# Side-chain swaps in a nanobody against a MoaD/ThiS family protein

The target was a MoaD/ThiS family protein from unclassified Elusimicrobiota, possibly a single domain of it: MRIKVRLFGHFIQRFGFTEHELEVSAPFTAAKLIARLGMEGVPHMMAKNGKAIRPSQRLKNGDRIVIAPIFSGG

The starting nanobody, numbered sequentially along its chain: DVQLVESGGGLVQPGGSLRLSCAYSGSTYSINLVDWYRQAPGKERELVAGIIRDNYYYADSTNYADSVKGRFTISRDSAKNTVYLQMNSLKPEDTAVYYCNAPVRRGDSSYNYWGQGTQVTVSS

Predicted starting complex, target first:
Amino acid sequence: MRIKVRLFGHFIQRFGFTEHELEVSAPFTAAKLIARLGMEGVPHMMAKNGKAIRPSQRLKNGDRIVIAPIFSGG
Amino acid sequence: DVQLVESGGGLVQPGGSLRLSCAYSGSTYSINLVDWYRQAPGKERELVAGIIRDNYYYADSTNYADSVKGRFTISRDSAKNTVYLQMNSLKPEDTAVYYCNAPVRRGDSSYNYWGQGTQVTVSS
């Protein structure tokens, strides 16, 4: 399956890309995506197709994932 | 323009080893994320291994598909603009064309680049 990932804010400079497409085998969870990107232990928010998601949620082919920093008051 | 070039493929017996290289050129930006994919005939391309640098801590993280974990090792030599895939204990099911892939920043955008591929054949 193919997953598109977009980074926001300072994550772009930190991880060196704005958007990337991953081709992965199902099942593939939001937690596995974070592990693949080396972002375990990095405070973040994640949305799938415009809706917030939990780490255990499975991703599907064509999902668009946004990962952004957590900001105080934001 | 950015180019990724794979090398190091070949014919090897089961249980053998190969080291693949992915050399990148033409980028004015550091390339943080590099993935190795493989595609066997008649199959979908699959992610094999990846390496990503966290510029905040100057540290690399690696990740592997379950099918290659413990046998394959991805590494980076930034001075040579090269990422390596060390493949040990090769099996016939590892037979595929291996591709490297990276998103490269150009201005405010990222562009996805692929190498031409290198053939790995594991056969008795």

All structures and binding effects here were computed rather than measured, and may be mistaken.

## 1. Asn101→Thr/Arg105→Ser

Adding Asn101→Thr/Arg105→Ser to the starting template was predicted to weaken binding. In CDR3, Arg105 had lain against the target's Ile12, Gly16 and Phe17, whereas the short serine only grazed Thr18. Binder Ser110 also lost its hydrogen bonds to that threonine. Position 101 made little contact either way.

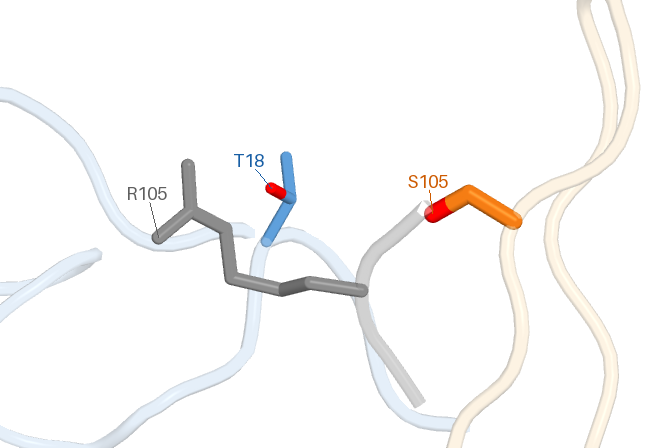
Arg105→Ser near target Thr18, with the old binder laid onto the new pose (old side chain gray, new orange, target residues blue). Throughout, dashed lines are the polar contacts of just the one model drawn; some don't hold up in repeat predictions, and the text doesn't count them.

## 2. Gly50→Trp/Ile52→Arg

For Gly50→Trp/Ile52→Arg, the model indicated impaired binding. Both sit in CDR2, where Ile52 had nestled against the target's Phe15 and Leu37. Trp50 leaned on target Arg36 and Arg52 hydrogen-bonded to its backbone, but the Phe15 contact vanished and two positive charges now sat together, a plausible cost.

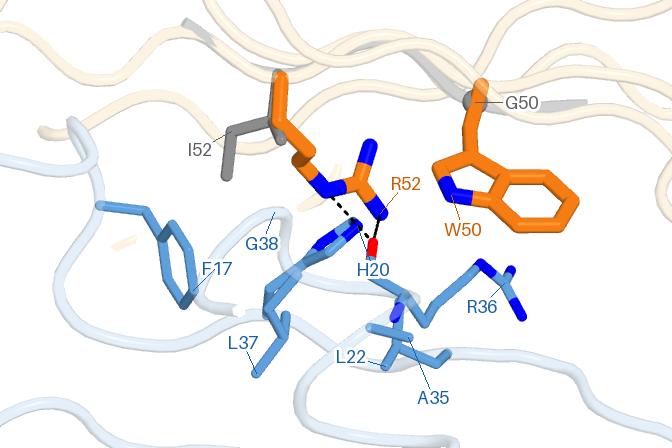
Gly50→Trp/Ile52→Arg beside target Arg36, Leu37 and Gly38.

## 3. Leu33→Trp/Gly50→Pro

Bearing Leu33→Trp/Gly50→Pro, the binder was expected to bind less strongly. In CDR1, Trp33 kept leucine's contacts with target Phe17 and His20 and added Leu22 and Leu37, while Pro50 met target Arg36. However, binder Ile52 came off target Phe15, so the added bulk may have displaced a useful contact.

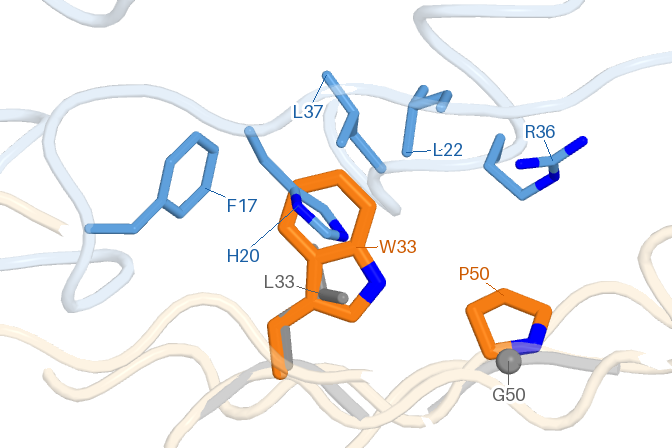
Leu33→Trp/Gly50→Pro among target Phe17, His20, Leu22, Arg36 and Leu37.

## 4. Asp54→Tyr/Asp108→Asn

Adding Asp54→Tyr/Asp108→Asn was predicted to make binding far weaker, and left no reliable pose. Asp54 in CDR2 had formed a salt bridge with target Arg14 and touched Phe15, while Asp108 in CDR3 only brushed target Thr18. Losing the charge pair seemed the likelier cause.

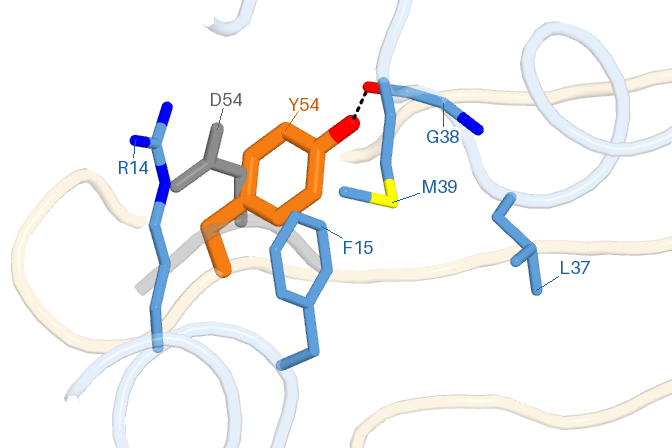
Asp54→Tyr near target Arg14 and Phe15.

## 5. Tyr57→Arg/Ser110→Thr

The model's verdict on Tyr57→Arg/Ser110→Thr was improved binding. Tyr57 in CDR2 had hardly reached target Arg14. Arginine, despite that nearby like charge, hydrogen-bonded to the backbone of target Gly38 and Glu40. Thr110 retained hydrogen bonding to target Thr18 and added contact with Phe17, probably through its extra methyl group.

Elsewhere, binder Tyr56 gained target His10, while binder Leu33 loosened and Asp35 lost its hydrogen bond to target His20. This mutant became the template.

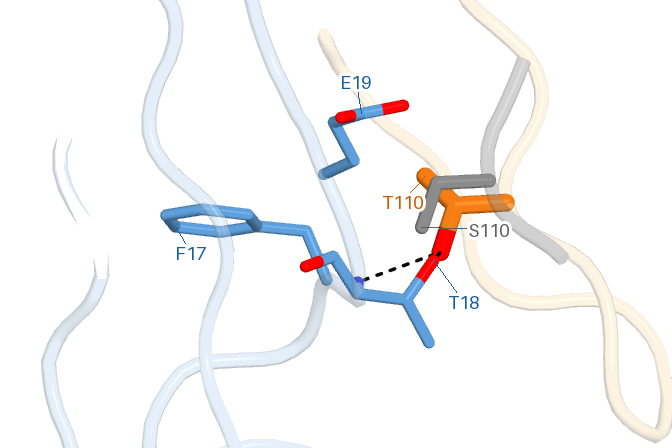
Ser110→Thr beside target Phe17, Thr18 and Glu19.

## 6. Asn32→Arg/Leu33→Asn

With Asn32→Arg/Leu33→Asn in CDR1, the binder was predicted to bind much less strongly. Asn32 had hydrogen-bonded to the target's Arg14 backbone and rested on Phe15 and Gly16, while Leu33 skimmed a largely nonpolar patch. The mutant could not be placed reliably, perhaps because charged and polar replacements suited this surface poorly.

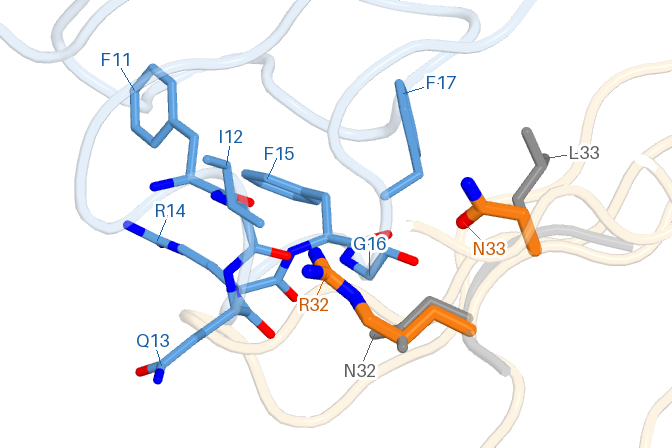
Asn32→Arg/Leu33→Asn by target Arg14 through Phe17, with the mutant laid onto the earlier pose.

## 7. Tyr56→Arg/Pro103→Ile

Introducing Tyr56→Arg/Pro103→Ile was expected to weaken binding greatly, with no dependable pose. Tyr56 had covered target His10 and Arg14, and Pro103 in CDR3 had sat against target Phe17 and His20. Repulsion from the target's Arg14, or loss of proline's rigidity, could have been responsible.

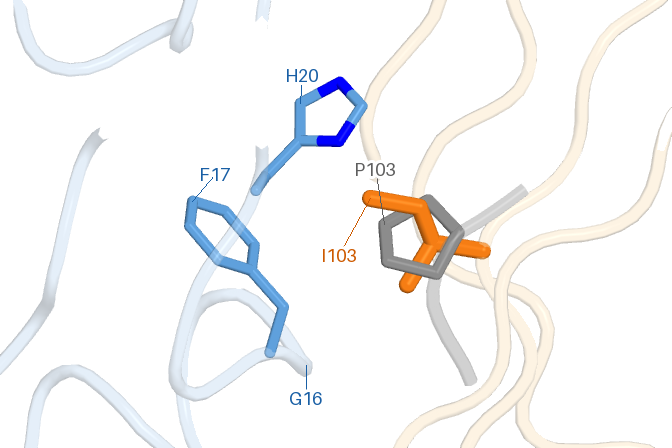
Pro103→Ile near target Gly16, Phe17 and His20.

## 8. Arg57→Lys/Asn101→Leu

The computed result for Arg57→Lys/Asn101→Leu was severely impaired binding. Lysine kept the positive charge near target Arg14 but lost the backbone hydrogen bonds to Gly38 and Glu40. Leu101 replaced a hydrogen bond to target His20 with nonpolar contact. Both swaps removed polar interactions, so neither could be blamed alone.

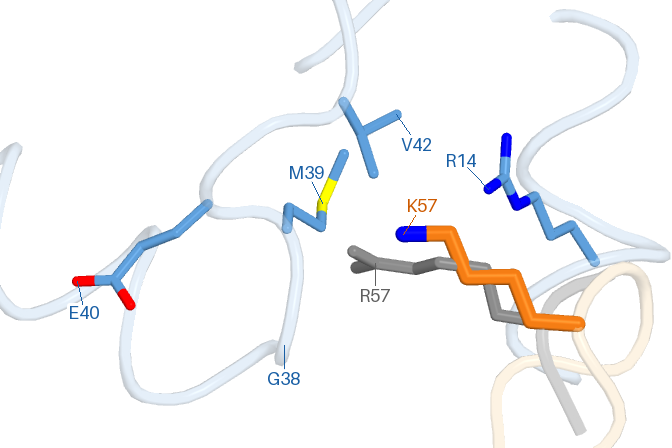
Arg57→Lys near target Arg14, Gly38 and Glu40.

## 9. Pro103→Tyr/Arg105→His

Carrying Pro103→Tyr/Arg105→His, the binder was modelled as binding far less strongly. Tyr103 stayed on target His20 and hydrogen-bonded to the Glu21 backbone, and His105 kept target Ile12 and Gly16, but both left Phe17. Binder Asn32 and Arg57 also lost hydrogen bonds, suggesting that the rings disturbed the wider fit.

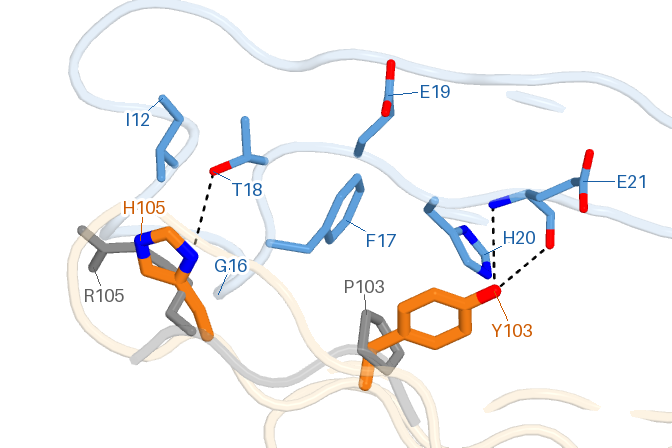
Pro103→Tyr/Arg105→His near target Ile12, Phe17, His20 and Glu21.

## 10. Ser30→Gly/Tyr56→His

Adding Ser30→Gly/Tyr56→His was predicted to make binding much weaker. His56 touched target His10 and Arg14 as tyrosine had, and CDR1's Ser30 had only grazed target Gly16. Binder Asn63 shifted its hydrogen bond to the backbone of target Arg36. These small changes did not explain so large a drop.

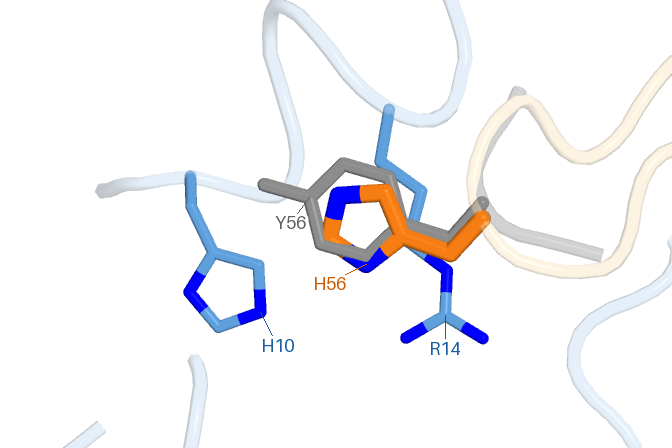
Tyr56→His beside target His10 and Arg14.

## 11. Arg57→Thr/Ser109→Glu

For Arg57→Thr/Ser109→Glu, the model returned essentially unaltered binding, and the template was kept. Threonine gave up the hydrogen bonds to target Gly38 and Glu40 but also removed the like charge near Arg14, so the effects may have cancelled. Position 109 in CDR3 made no lasting contact before or after.

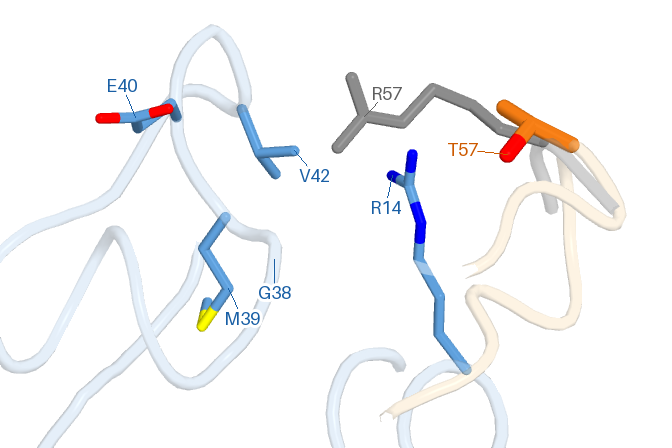
Arg57→Thr near target Arg14, Gly38 and Glu40.

## 12. Ser30→Gly/Asp54→Val

Bearing Ser30→Gly/Asp54→Val, the binder was expected to bind far less strongly, and found no trustworthy pose. Valine could not replace aspartate's salt bridge to target Arg14. Ser30 had been marginal, though glycine there had also appeared in mutant 10 and could not be cleared.

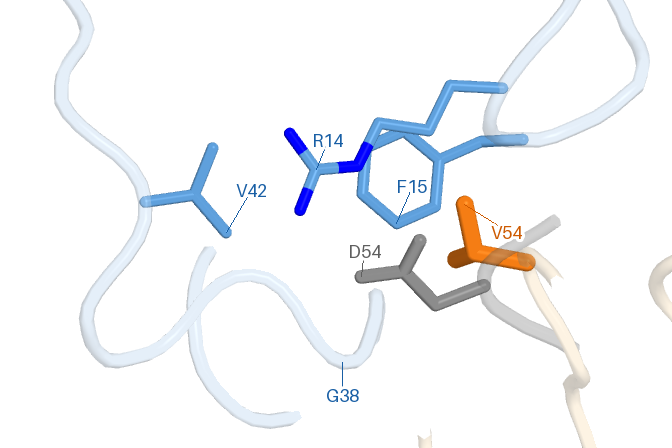
Asp54→Val near target Arg14 and Phe15, with the mutant laid onto the earlier pose.

## 13. Asp54→Met/Tyr56→Trp

Introducing Asp54→Met/Tyr56→Trp was predicted to weaken binding sharply, again without a reliable pose. Both original residues had touched target Arg14. Aromatic, branched and flexible replacements for Asp54 had now all fared badly, pointing to its negative charge, although each came with a second swap.

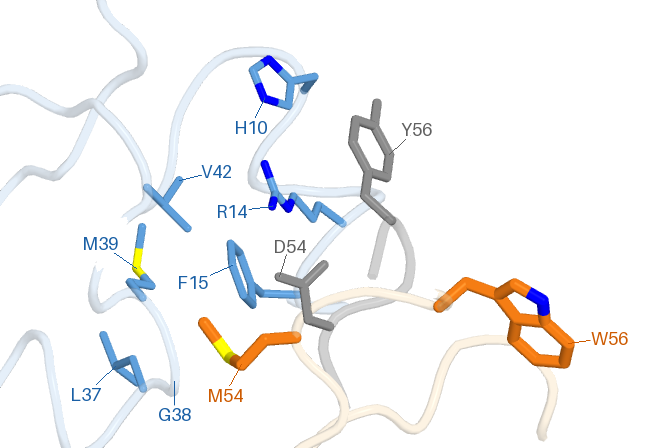
Asp54→Met/Tyr56→Trp near target His10, Arg14 and Phe15, with the mutant laid onto the earlier pose.

## 14. Ile52→Arg/Asn55→Asp

The prediction for Ile52→Arg/Asn55→Asp was greatly impaired binding. As in mutant 2, Arg52 left target Phe15 and sat near the like-charged Arg36. Asp55 in CDR2 held onto target Arg14 but lost the hydrogen bond to the Gln13 backbone, presumably because a carboxylate cannot donate one.

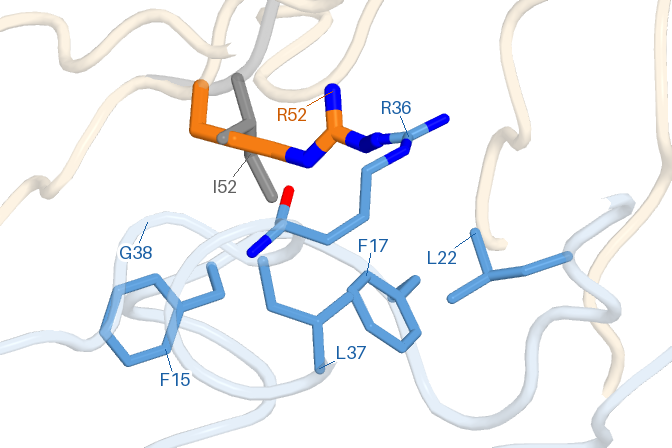
Ile52→Arg among target Phe15, Arg36, Leu37 and Gly38.

## 15. Asn32→Met/Arg105→Leu

With Asn32→Met/Arg105→Leu, the binder was predicted to bind more strongly. Met32 stayed on target Phe15 and Gly16 but gave up the hydrogen bond to Arg14. Leu105 kept target Ile12, trading Gly16 and Phe17 for Gln13.

Framework Leu47 gained target Glu23, and binder Asn55 lost its bond to target Gln13. Nonpolar side chains probably suited this patch because they are cheaper to bury. This mutant became the template.

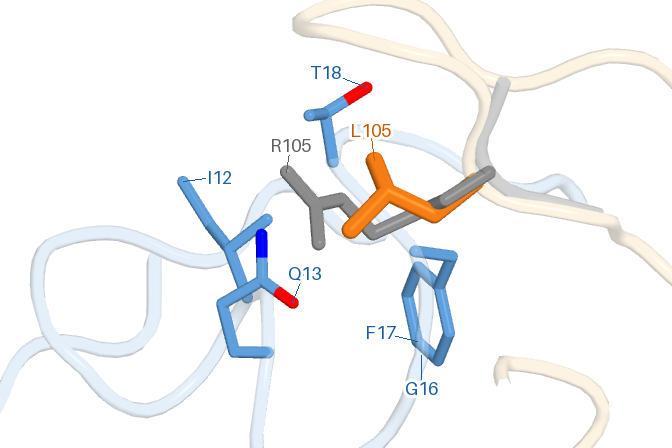
Arg105→Leu near target Ile12, Gln13, Gly16 and Phe17.

## 16. Met32→Tyr/Ser109→Glu

Adding Met32→Tyr/Ser109→Glu was expected to make binding weaker. Tyr32 added target Arg14 to methionine's contacts, and the framework gained polar links to target Glu23, but binder Leu105 slipped off target Gln13. Glu109 made no lasting contact and had been tolerated in mutant 11, so the rigid tyrosine was the likelier cause.

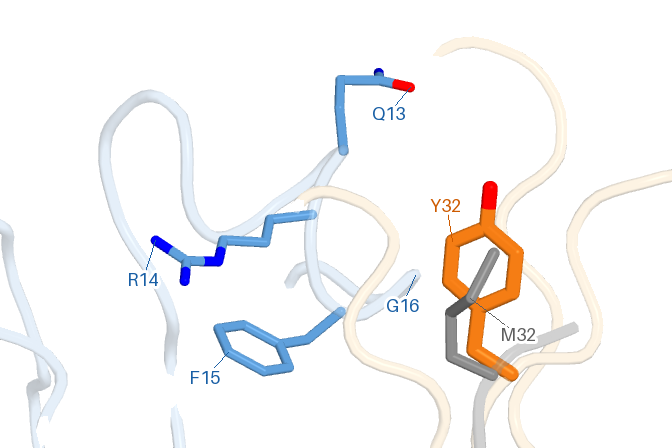
Met32→Tyr beside target Arg14, Phe15 and Gly16.

## 17. Asp35→Ile/Arg53→Pro

For Asp35→Ile/Arg53→Pro, the model gave severely impaired binding. Asp35 in CDR1 had formed a salt bridge with target Arg36, but the binder now docked differently, with Ile35 against target Phe8 and Val66. Arg53 had only brushed target Arg14 and Phe15, though proline may have reshaped CDR2.

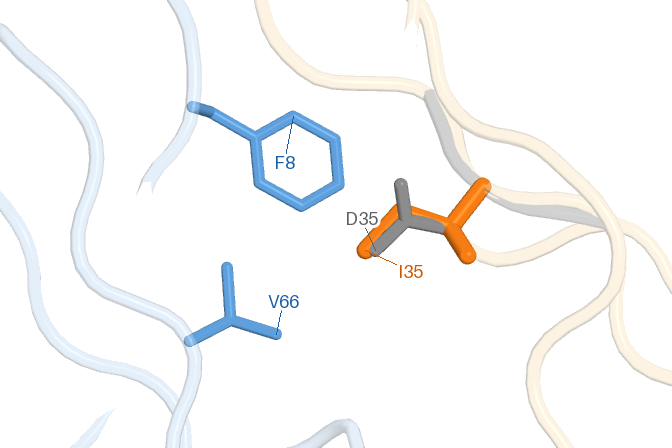
Asp35→Ile near target Phe8 and Val66, with the old binder laid onto the new pose.

## 18. Tyr56→Arg/Thr110→Ala

Bearing Tyr56→Arg/Thr110→Ala, the binder was predicted to bind far less strongly, with no credible pose. Alanine lacked the hydroxyl that Thr110 had offered target Thr18. As in mutant 7, arginine replaced the ring that had covered target His10 and Arg14. Either loss could have mattered.

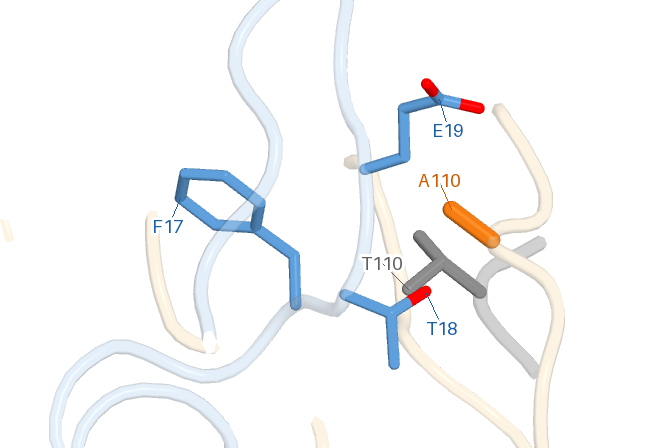
Thr110→Ala by target Phe17 and Thr18, with the mutant laid onto the earlier pose.

## The final design and the target's preferences

The best design was mutant 15, carrying Asn32→Met/Tyr57→Arg/Arg105→Leu/Ser110→Thr: DVQLVESGGGLVQPGGSLRLSCAYSGSTYSIMLVDWYRQAPGKERELVAGIIRDNYRYADSTNYADSVKGRFTISRDSAKNTVYLQMNSLKPEDTAVYYCNAPVLRGDSTYNYWGQGTQVTVSS

It was predicted to bind far better than the start, with a confidently modelled interface.

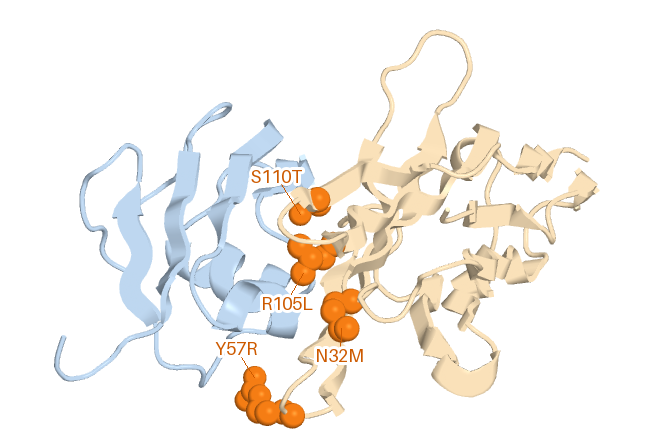
The final complex, with the target pale blue, the binder pale orange and side chains that differ from the start as orange spheres.

Because the swaps came in pairs, preferences at single positions remained inferences. The predictions favored acidic binder residues opposite the target's arginines: Asp54 for Arg14 and Asp35 for Arg36. They favored moderately sized nonpolar side chains on the hydrophobic surface, with binder Met32 and Ile52 on target Phe15, Pro103 on target Phe17 and His20, and Leu105 on target Ile12.

Around that core, they favored binder Tyr56 against target His10 and Arg14, and a small hydroxyl-bearing residue at 110 for target Thr18. Binder position 57 accepted arginine or threonine.

The predictions argued against removing either aspartate, putting arginine at binder positions 32, 52 or 56, and introducing large rings at 32, 33, 50 or 103. Those rings made new contacts, yet predicted binding fell, and each time existing contacts were lost.